Biochemist: Which surface of the target, a bacterial MmcQ/YjbR family DNA-binding protein, does this 84-residue minibinder cover?

Target: MTFDEVRQIVLAWRGVEEGTSYGTPALKVRRKILARLREDGDTLVVKGVGPDERAWLIESEPDVYYVTDHYVGWPIVLVRLSAASPDAVTNLLRREWEAIVPAKWREAGDAS

Starting binder: QTLEELIVRAERFKERQSARFYRRYKAASAARRKVLAREHLARIEREFERLLRRSRQKAKMAEFLADRLMDVLEFLYEHGLIKR

Structural biologist: It covers strands and loops rich in lysine and arginine, along with several aromatic side chains. The structures and outcomes here are all computed predictions, plausible but unmeasured.

Biochemist: How would A66M, L73Q and F75D change engagement?

Structural biologist: Binder Ala66 grazes target Trp74, Leu73 rests against it, and Phe75 meets target Tyr22. Predicted engagement weakens greatly, so the starting binder remains our working design. No reliable pose emerges. Polar replacements may spoil two greasy contacts, though no single swap can be blamed.

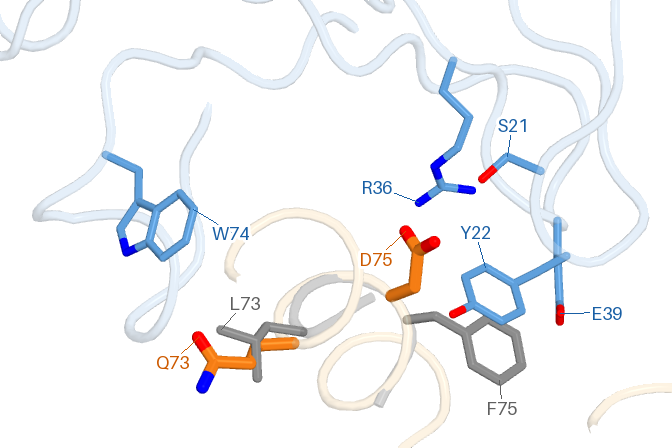
F75D and L73Q on the earlier pose near target Tyr22 and Trp74, with old side chains gray, new ones orange and target residues blue. Throughout, dashed lines are the polar contacts of just the one model drawn; the text follows the consensus of the predictions, so the two can differ.

Biochemist: Characterise the outcome of F21V, Y22M and E74K.

Structural biologist: Both binder rings touch target Tyr22, while binder Glu74 pairs with target Arg36. Modelled binding is severely impaired, with no dependable placement. Lost rings and a lysine facing arginine could both contribute.

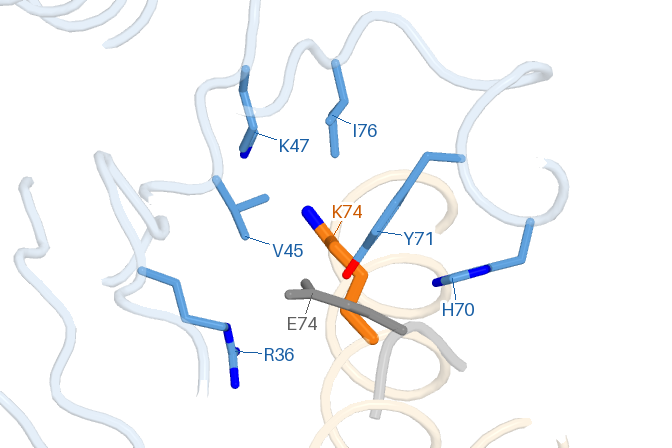
E74K near target Arg36, Val45 and Tyr71.

Biochemist: How does the H40F, V72M, F75L mutant fare?

Structural biologist: All three surround target Tyr22: binder His40 hydrogen-bonds to it, Phe75 presses against it and Val72 brushes it. The mutant is predicted to fare worse, and its pose is uncertain. Phenylalanine cannot make histidine's hydrogen bond, which may be part of the cost.

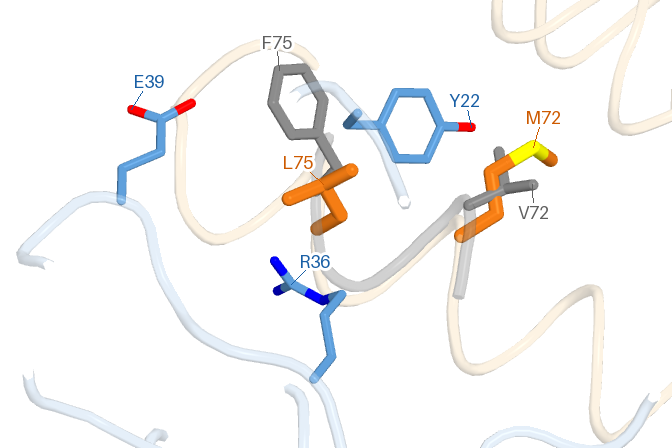
F75L and V72M on the earlier pose near target Tyr22.

Biochemist: Suppose I introduce K14G. What happens?

Structural biologist: Binder Lys14, in helix 1, has no lasting target contact. Predicted binding increases, making this the working design. Glycine makes no contact either, but binder Glu11 and Phe64 now reach target Arg31, while binder Glu78 leaves target His70. A subtle repositioning is possible.

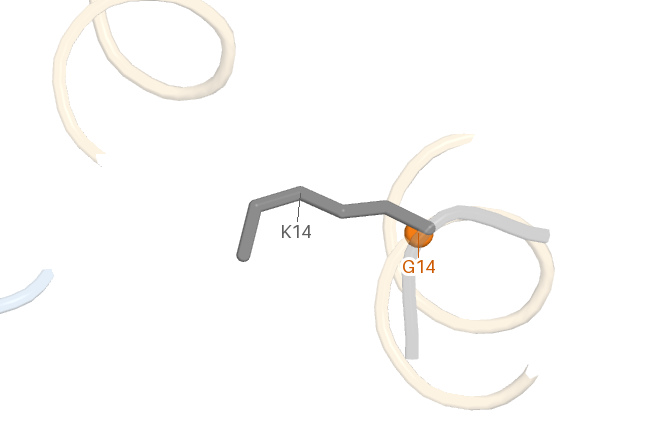
K14G, with no target residue nearby.

Biochemist: In your opinion, does Y22E bind any differently?

Structural biologist: Binder Tyr22 lies against target Tyr22 and Gly23. The mutant is expected to bind more poorly. Glutamate still touches target Tyr22 and hydrogen-bonds to its backbone, but loses Gly23, suggesting that a broad ring covers this loop better.

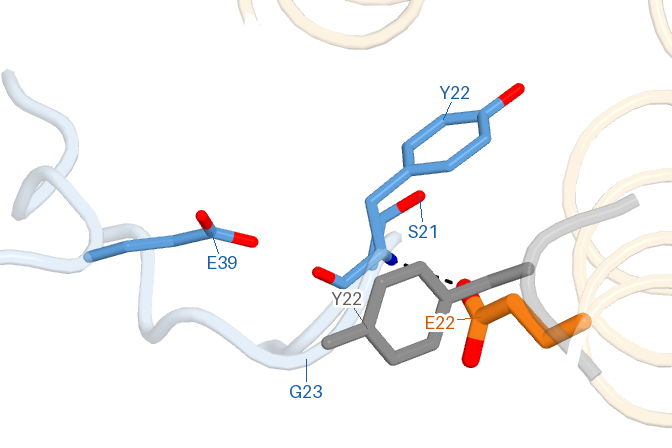
Y22E beside target Tyr22 and Gly23.

Biochemist: How would F64W affect engagement?

Structural biologist: Binder Phe64, in helix 3, leans on target Arg31 and Lys32. Computed engagement weakens sharply, leaving no trustworthy pose. The larger indole probably does not fit there.

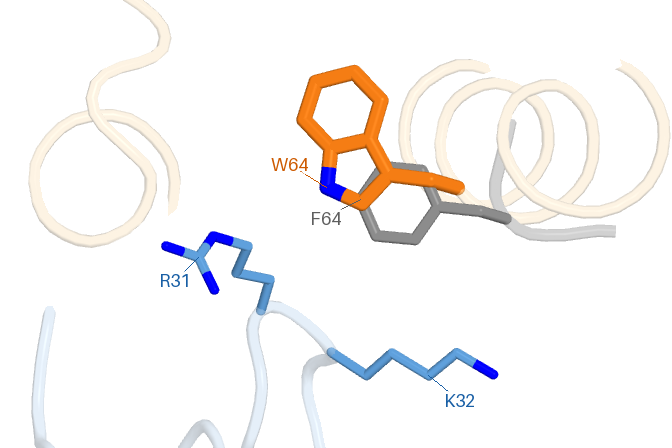
F64W on the earlier pose beside target Arg31 and Lys32.

Biochemist: What is the outcome of E11A?

Structural biologist: Binder Glu11 touches target Arg31 and forms a salt bridge with it. Predicted binding improves, and the swap is kept. Alanine retains the touch without the bridge, while binder Asp67 gains contact with target Lys32 and binder Glu74 a hydrogen bond to target Tyr71. The bridge may have held a less favorable arrangement.

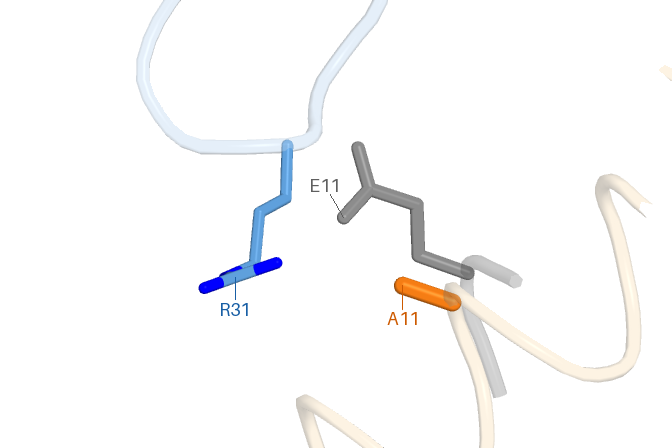
E11A beside target Arg31.

Biochemist: How does R68Q with L73Y fare?

Structural biologist: Binder Arg68 hydrogen-bonds to the backbone of target Arg31, and binder Leu73 meets target Trp74. The pair fares better in the prediction and joins the working design. Both contacts persist. Less positive charge near a basic patch could help, as could aromatic packing.

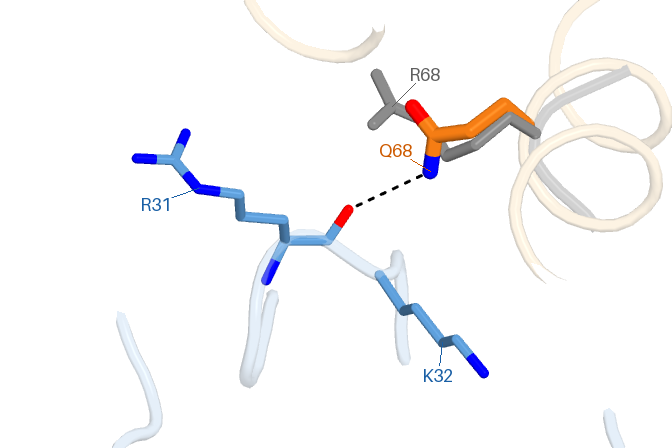
R68Q near target Arg31 and Lys32.

Biochemist: What happens if I then make Y73G?

Structural biologist: Binder Tyr73 sits against target Trp74. Predicted binding decreases. That contact disappears, and glycine may also loosen helix 3.

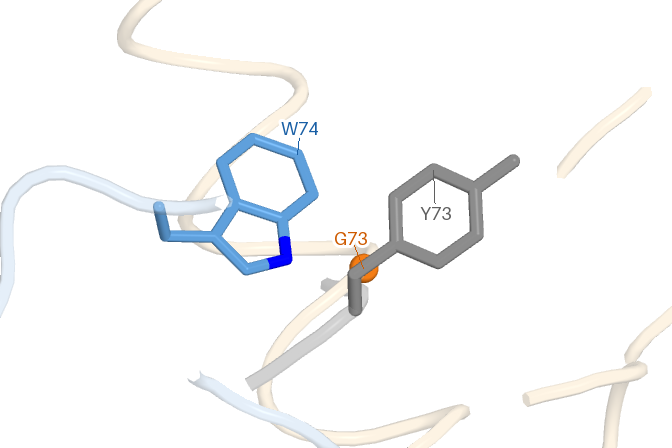
Y73G beside target Trp74.

Biochemist: Would you expect D71I with Y73F to bind more strongly or more poorly?

Structural biologist: Binder Asp71 touches target Ile33 and pairs with Lys47; binder Tyr73 contacts target Trp74. More poorly, the model predicts. Isoleucine instead meets target Tyr22 and Arg36, while phenylalanine only skims target His70. Losing either the salt bridge or the tryptophan contact could matter.

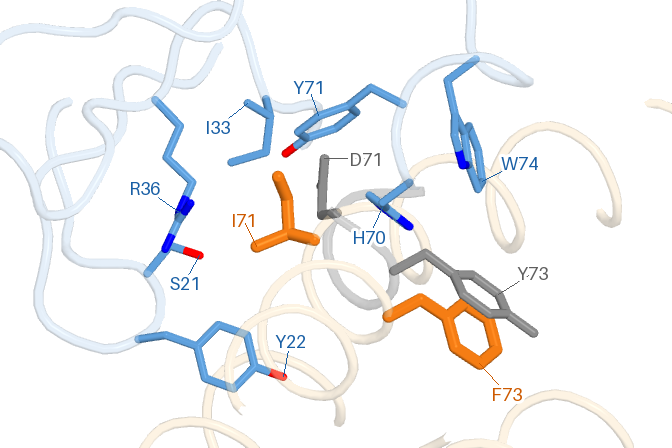
D71I and Y73F among target Tyr22, Ile33, Arg36, His70 and Trp74.

Biochemist: How would D71W, F75V and H79R change engagement?

Structural biologist: Binder Asp71 pairs with target Lys47, while binder Phe75 and His79 touch target Tyr22 and Glu39, respectively. Predicted engagement is about unchanged, so the working design stands. Tryptophan spreads across target Ile33, Arg36, Val45 and Lys47, valine still reaches target Tyr22, and arginine pairs with target Glu39. These gains may offset the lost bridge.

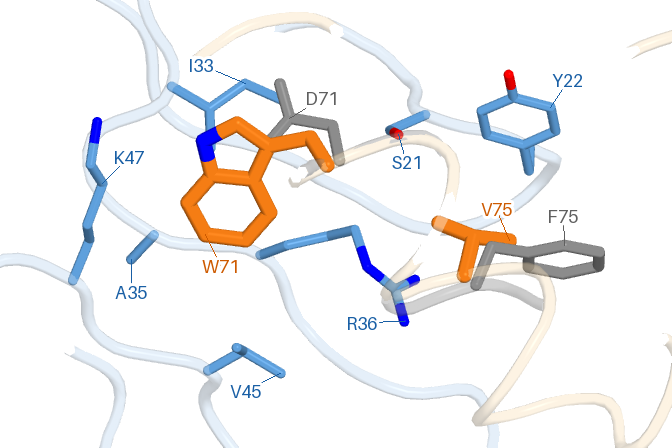
D71W and F75V near target Tyr22, Ile33, Arg36, Val45 and Lys47.

Biochemist: Characterise Y73W with Y77M.

Structural biologist: Binder Tyr73 contacts target Trp74, and binder Tyr77 contacts target His70 and Tyr71. Modelled binding is essentially unchanged, and neither swap is kept. Both new residues touch target Trp74, and methionine retains His70, so this patch seems to accept different bulky groups.

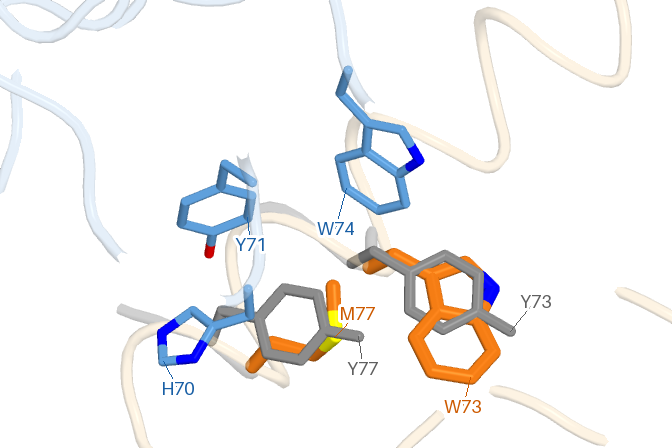
Y77M and Y73W near target His70, Tyr71 and Trp74.

Biochemist: How does the D67E, E74V, E78K mutant fare?

Structural biologist: These binder acids form salt bridges: Asp67 with target Lys47, Glu74 with target Arg36 and Arg38, and Glu78 with target Arg36. It is predicted to fare far worse. Binder Glu67 switches to target Lys32, valine keeps only packing contacts, and lysine pairs with target Glu39 but approaches Arg38. Removing both acids from the arginines is a likely cost.

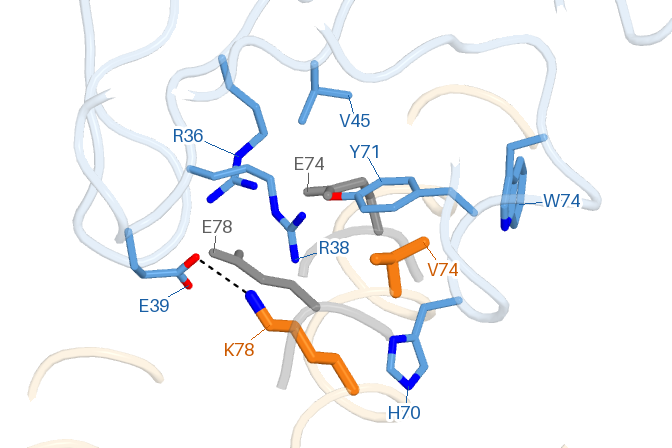
E74V and E78K near target Arg36, Arg38, Glu39 and Tyr71.

Biochemist: Suppose I introduce H40A.

Structural biologist: Binder His40, in helix 2, nestles against target Tyr22 and hydrogen-bonds to it. Predicted binding decreases steeply. Alanine loses both interactions, and binder Ser18 also loses its hydrogen bond to that tyrosine. Histidine probably holds the ring in place for its neighbors.

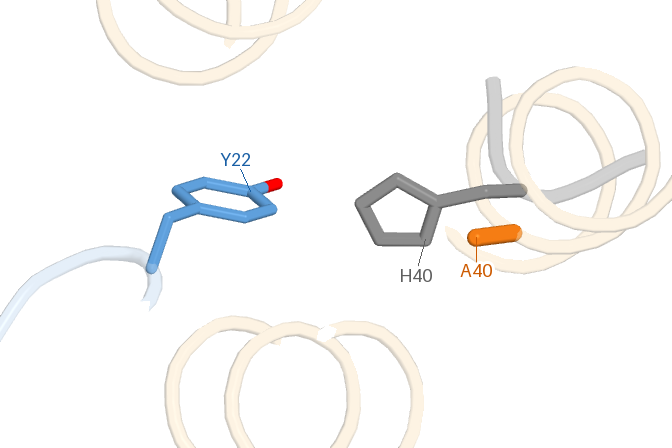
H40A beside target Tyr22.

Biochemist: What is your opinion of F64Y with E78R?

Structural biologist: Binder Phe64 rests on target Arg31 and Lys32; binder Glu78 contacts target Arg36, Arg38 and the Glu39 backbone. Expected binding is comparable, so the working design stays. Tyrosine adds a hydrogen bond to the backbone of target Arg31. Arginine pairs with target Glu39 but lies near both target arginines, so gains and repulsion may cancel.

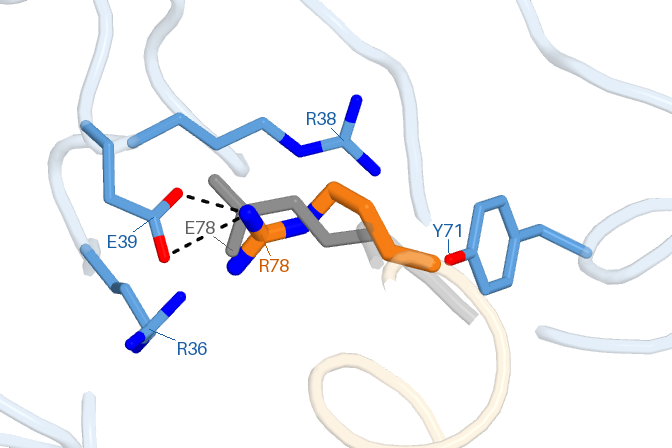
E78R near target Arg36, Arg38 and Glu39.

Biochemist: How would Y73L change engagement?

Structural biologist: Binder Tyr73 lies on target Trp74. Predicted engagement stays about level, and tyrosine is retained. Leucine makes the same contact, so a ring seems unnecessary. This reversal also suggests that R68Q supplied most of the earlier pair's gain.

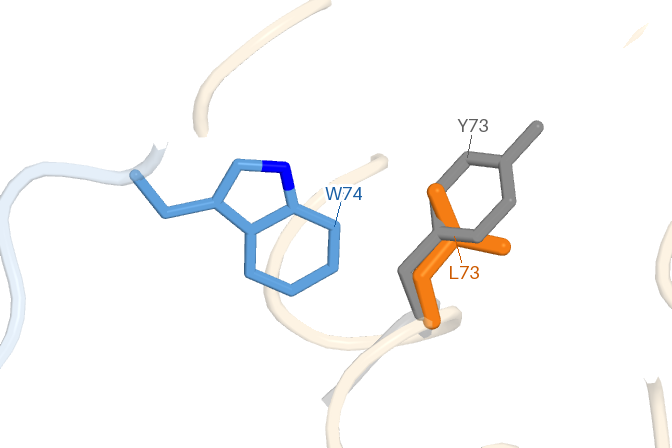
Y73L beside target Trp74.

Biochemist: Characterise R12D, S18E and I82V.

Structural biologist: Of these binder residues, only Ser18 steadily contacts the target, at Tyr22. Computed binding improves, and all three swaps carry forward. Binder Glu18 touches target Ser21 and Tyr22 and hydrogen-bonds to the latter's backbone. Binder Asp12 and Glu15 both pair with target Arg31, while Val82 makes no lasting contact. The new acids plausibly help, but their shares are unresolved.

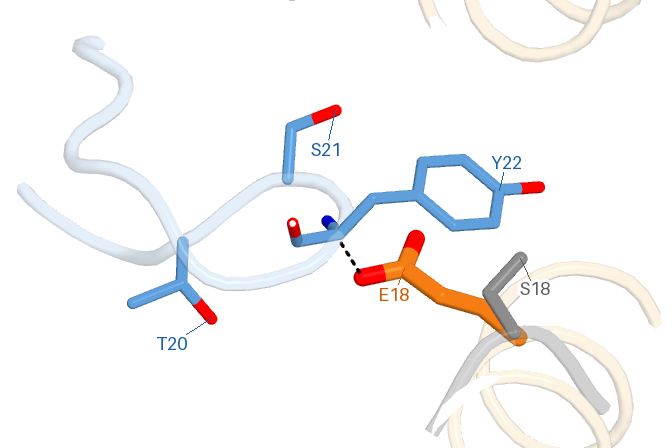
S18E near target Thr20, Ser21 and Tyr22.

Biochemist: How does the E4D, R20K, K58P mutant fare?

Structural biologist: None of these binder residues consistently touches the target in the working design. It is predicted to fare about equally and is not adopted. The replacements also stay off the interface, which probably explains the tolerance.

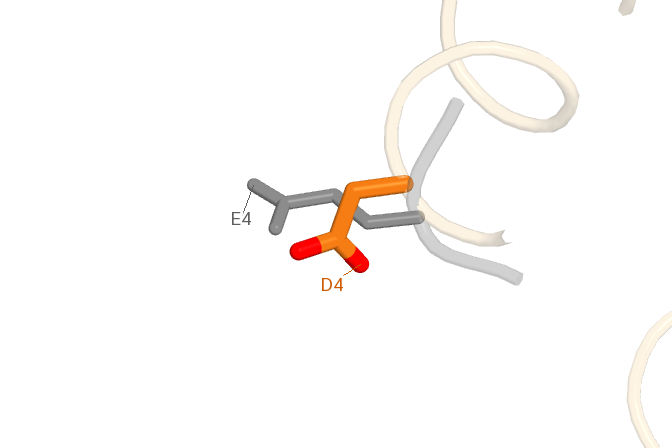
E4D, with no target residue nearby.

Biochemist: Which design is best overall?

Structural biologist: The one carrying E11A, R12D, K14G, S18E, R68Q, L73Y and I82V. Its predicted binding is far better than the starting binder's, with a confidently modelled interface.

Final binder: QTLEELIVRAADFGERQEARFYRRYKAASAARRKVLAREHLARIEREFERLLRRSRQKAKMAEFLADQLMDVYEFLYEHGLVKR

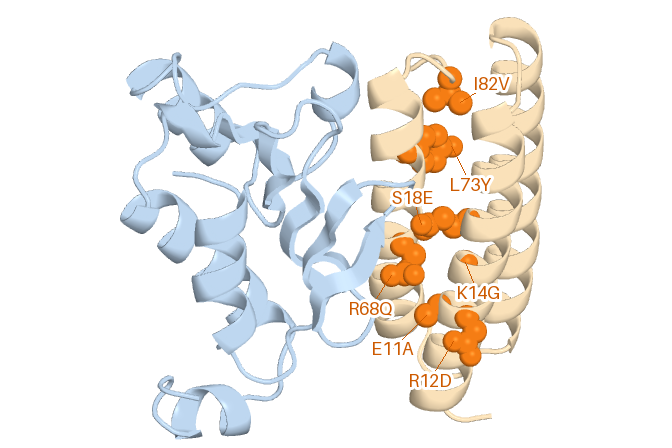
The final complex, with the target pale blue, the binder pale orange and changed side chains as orange spheres.

Biochemist: What does this target want from a binder?

Structural biologist: The predictions favor enclosing target Tyr22 with binder His40, an aromatic at position 22, and support from Glu18, Phe21 and Phe75. They favor acids facing the basic surface: binder positions 12 and 15 at target Arg31, 67 and 71 at Lys47, and 74 and 78 at Arg36 and Arg38. Positions 71 and 78 can accept other chemistry in combinations that add contacts.

Beside target Arg31, they prefer a small Ala11, a neutral Gln68 and a single ring at binder position 64. Around target Trp74, they favor substantial hydrophobic or aromatic side chains at binder positions 70, 73 and 77. They argue against removing binder His40, placing glutamate at 22, tryptophan at 64 or glycine at 73, and stripping the acids from 74 and 78 together.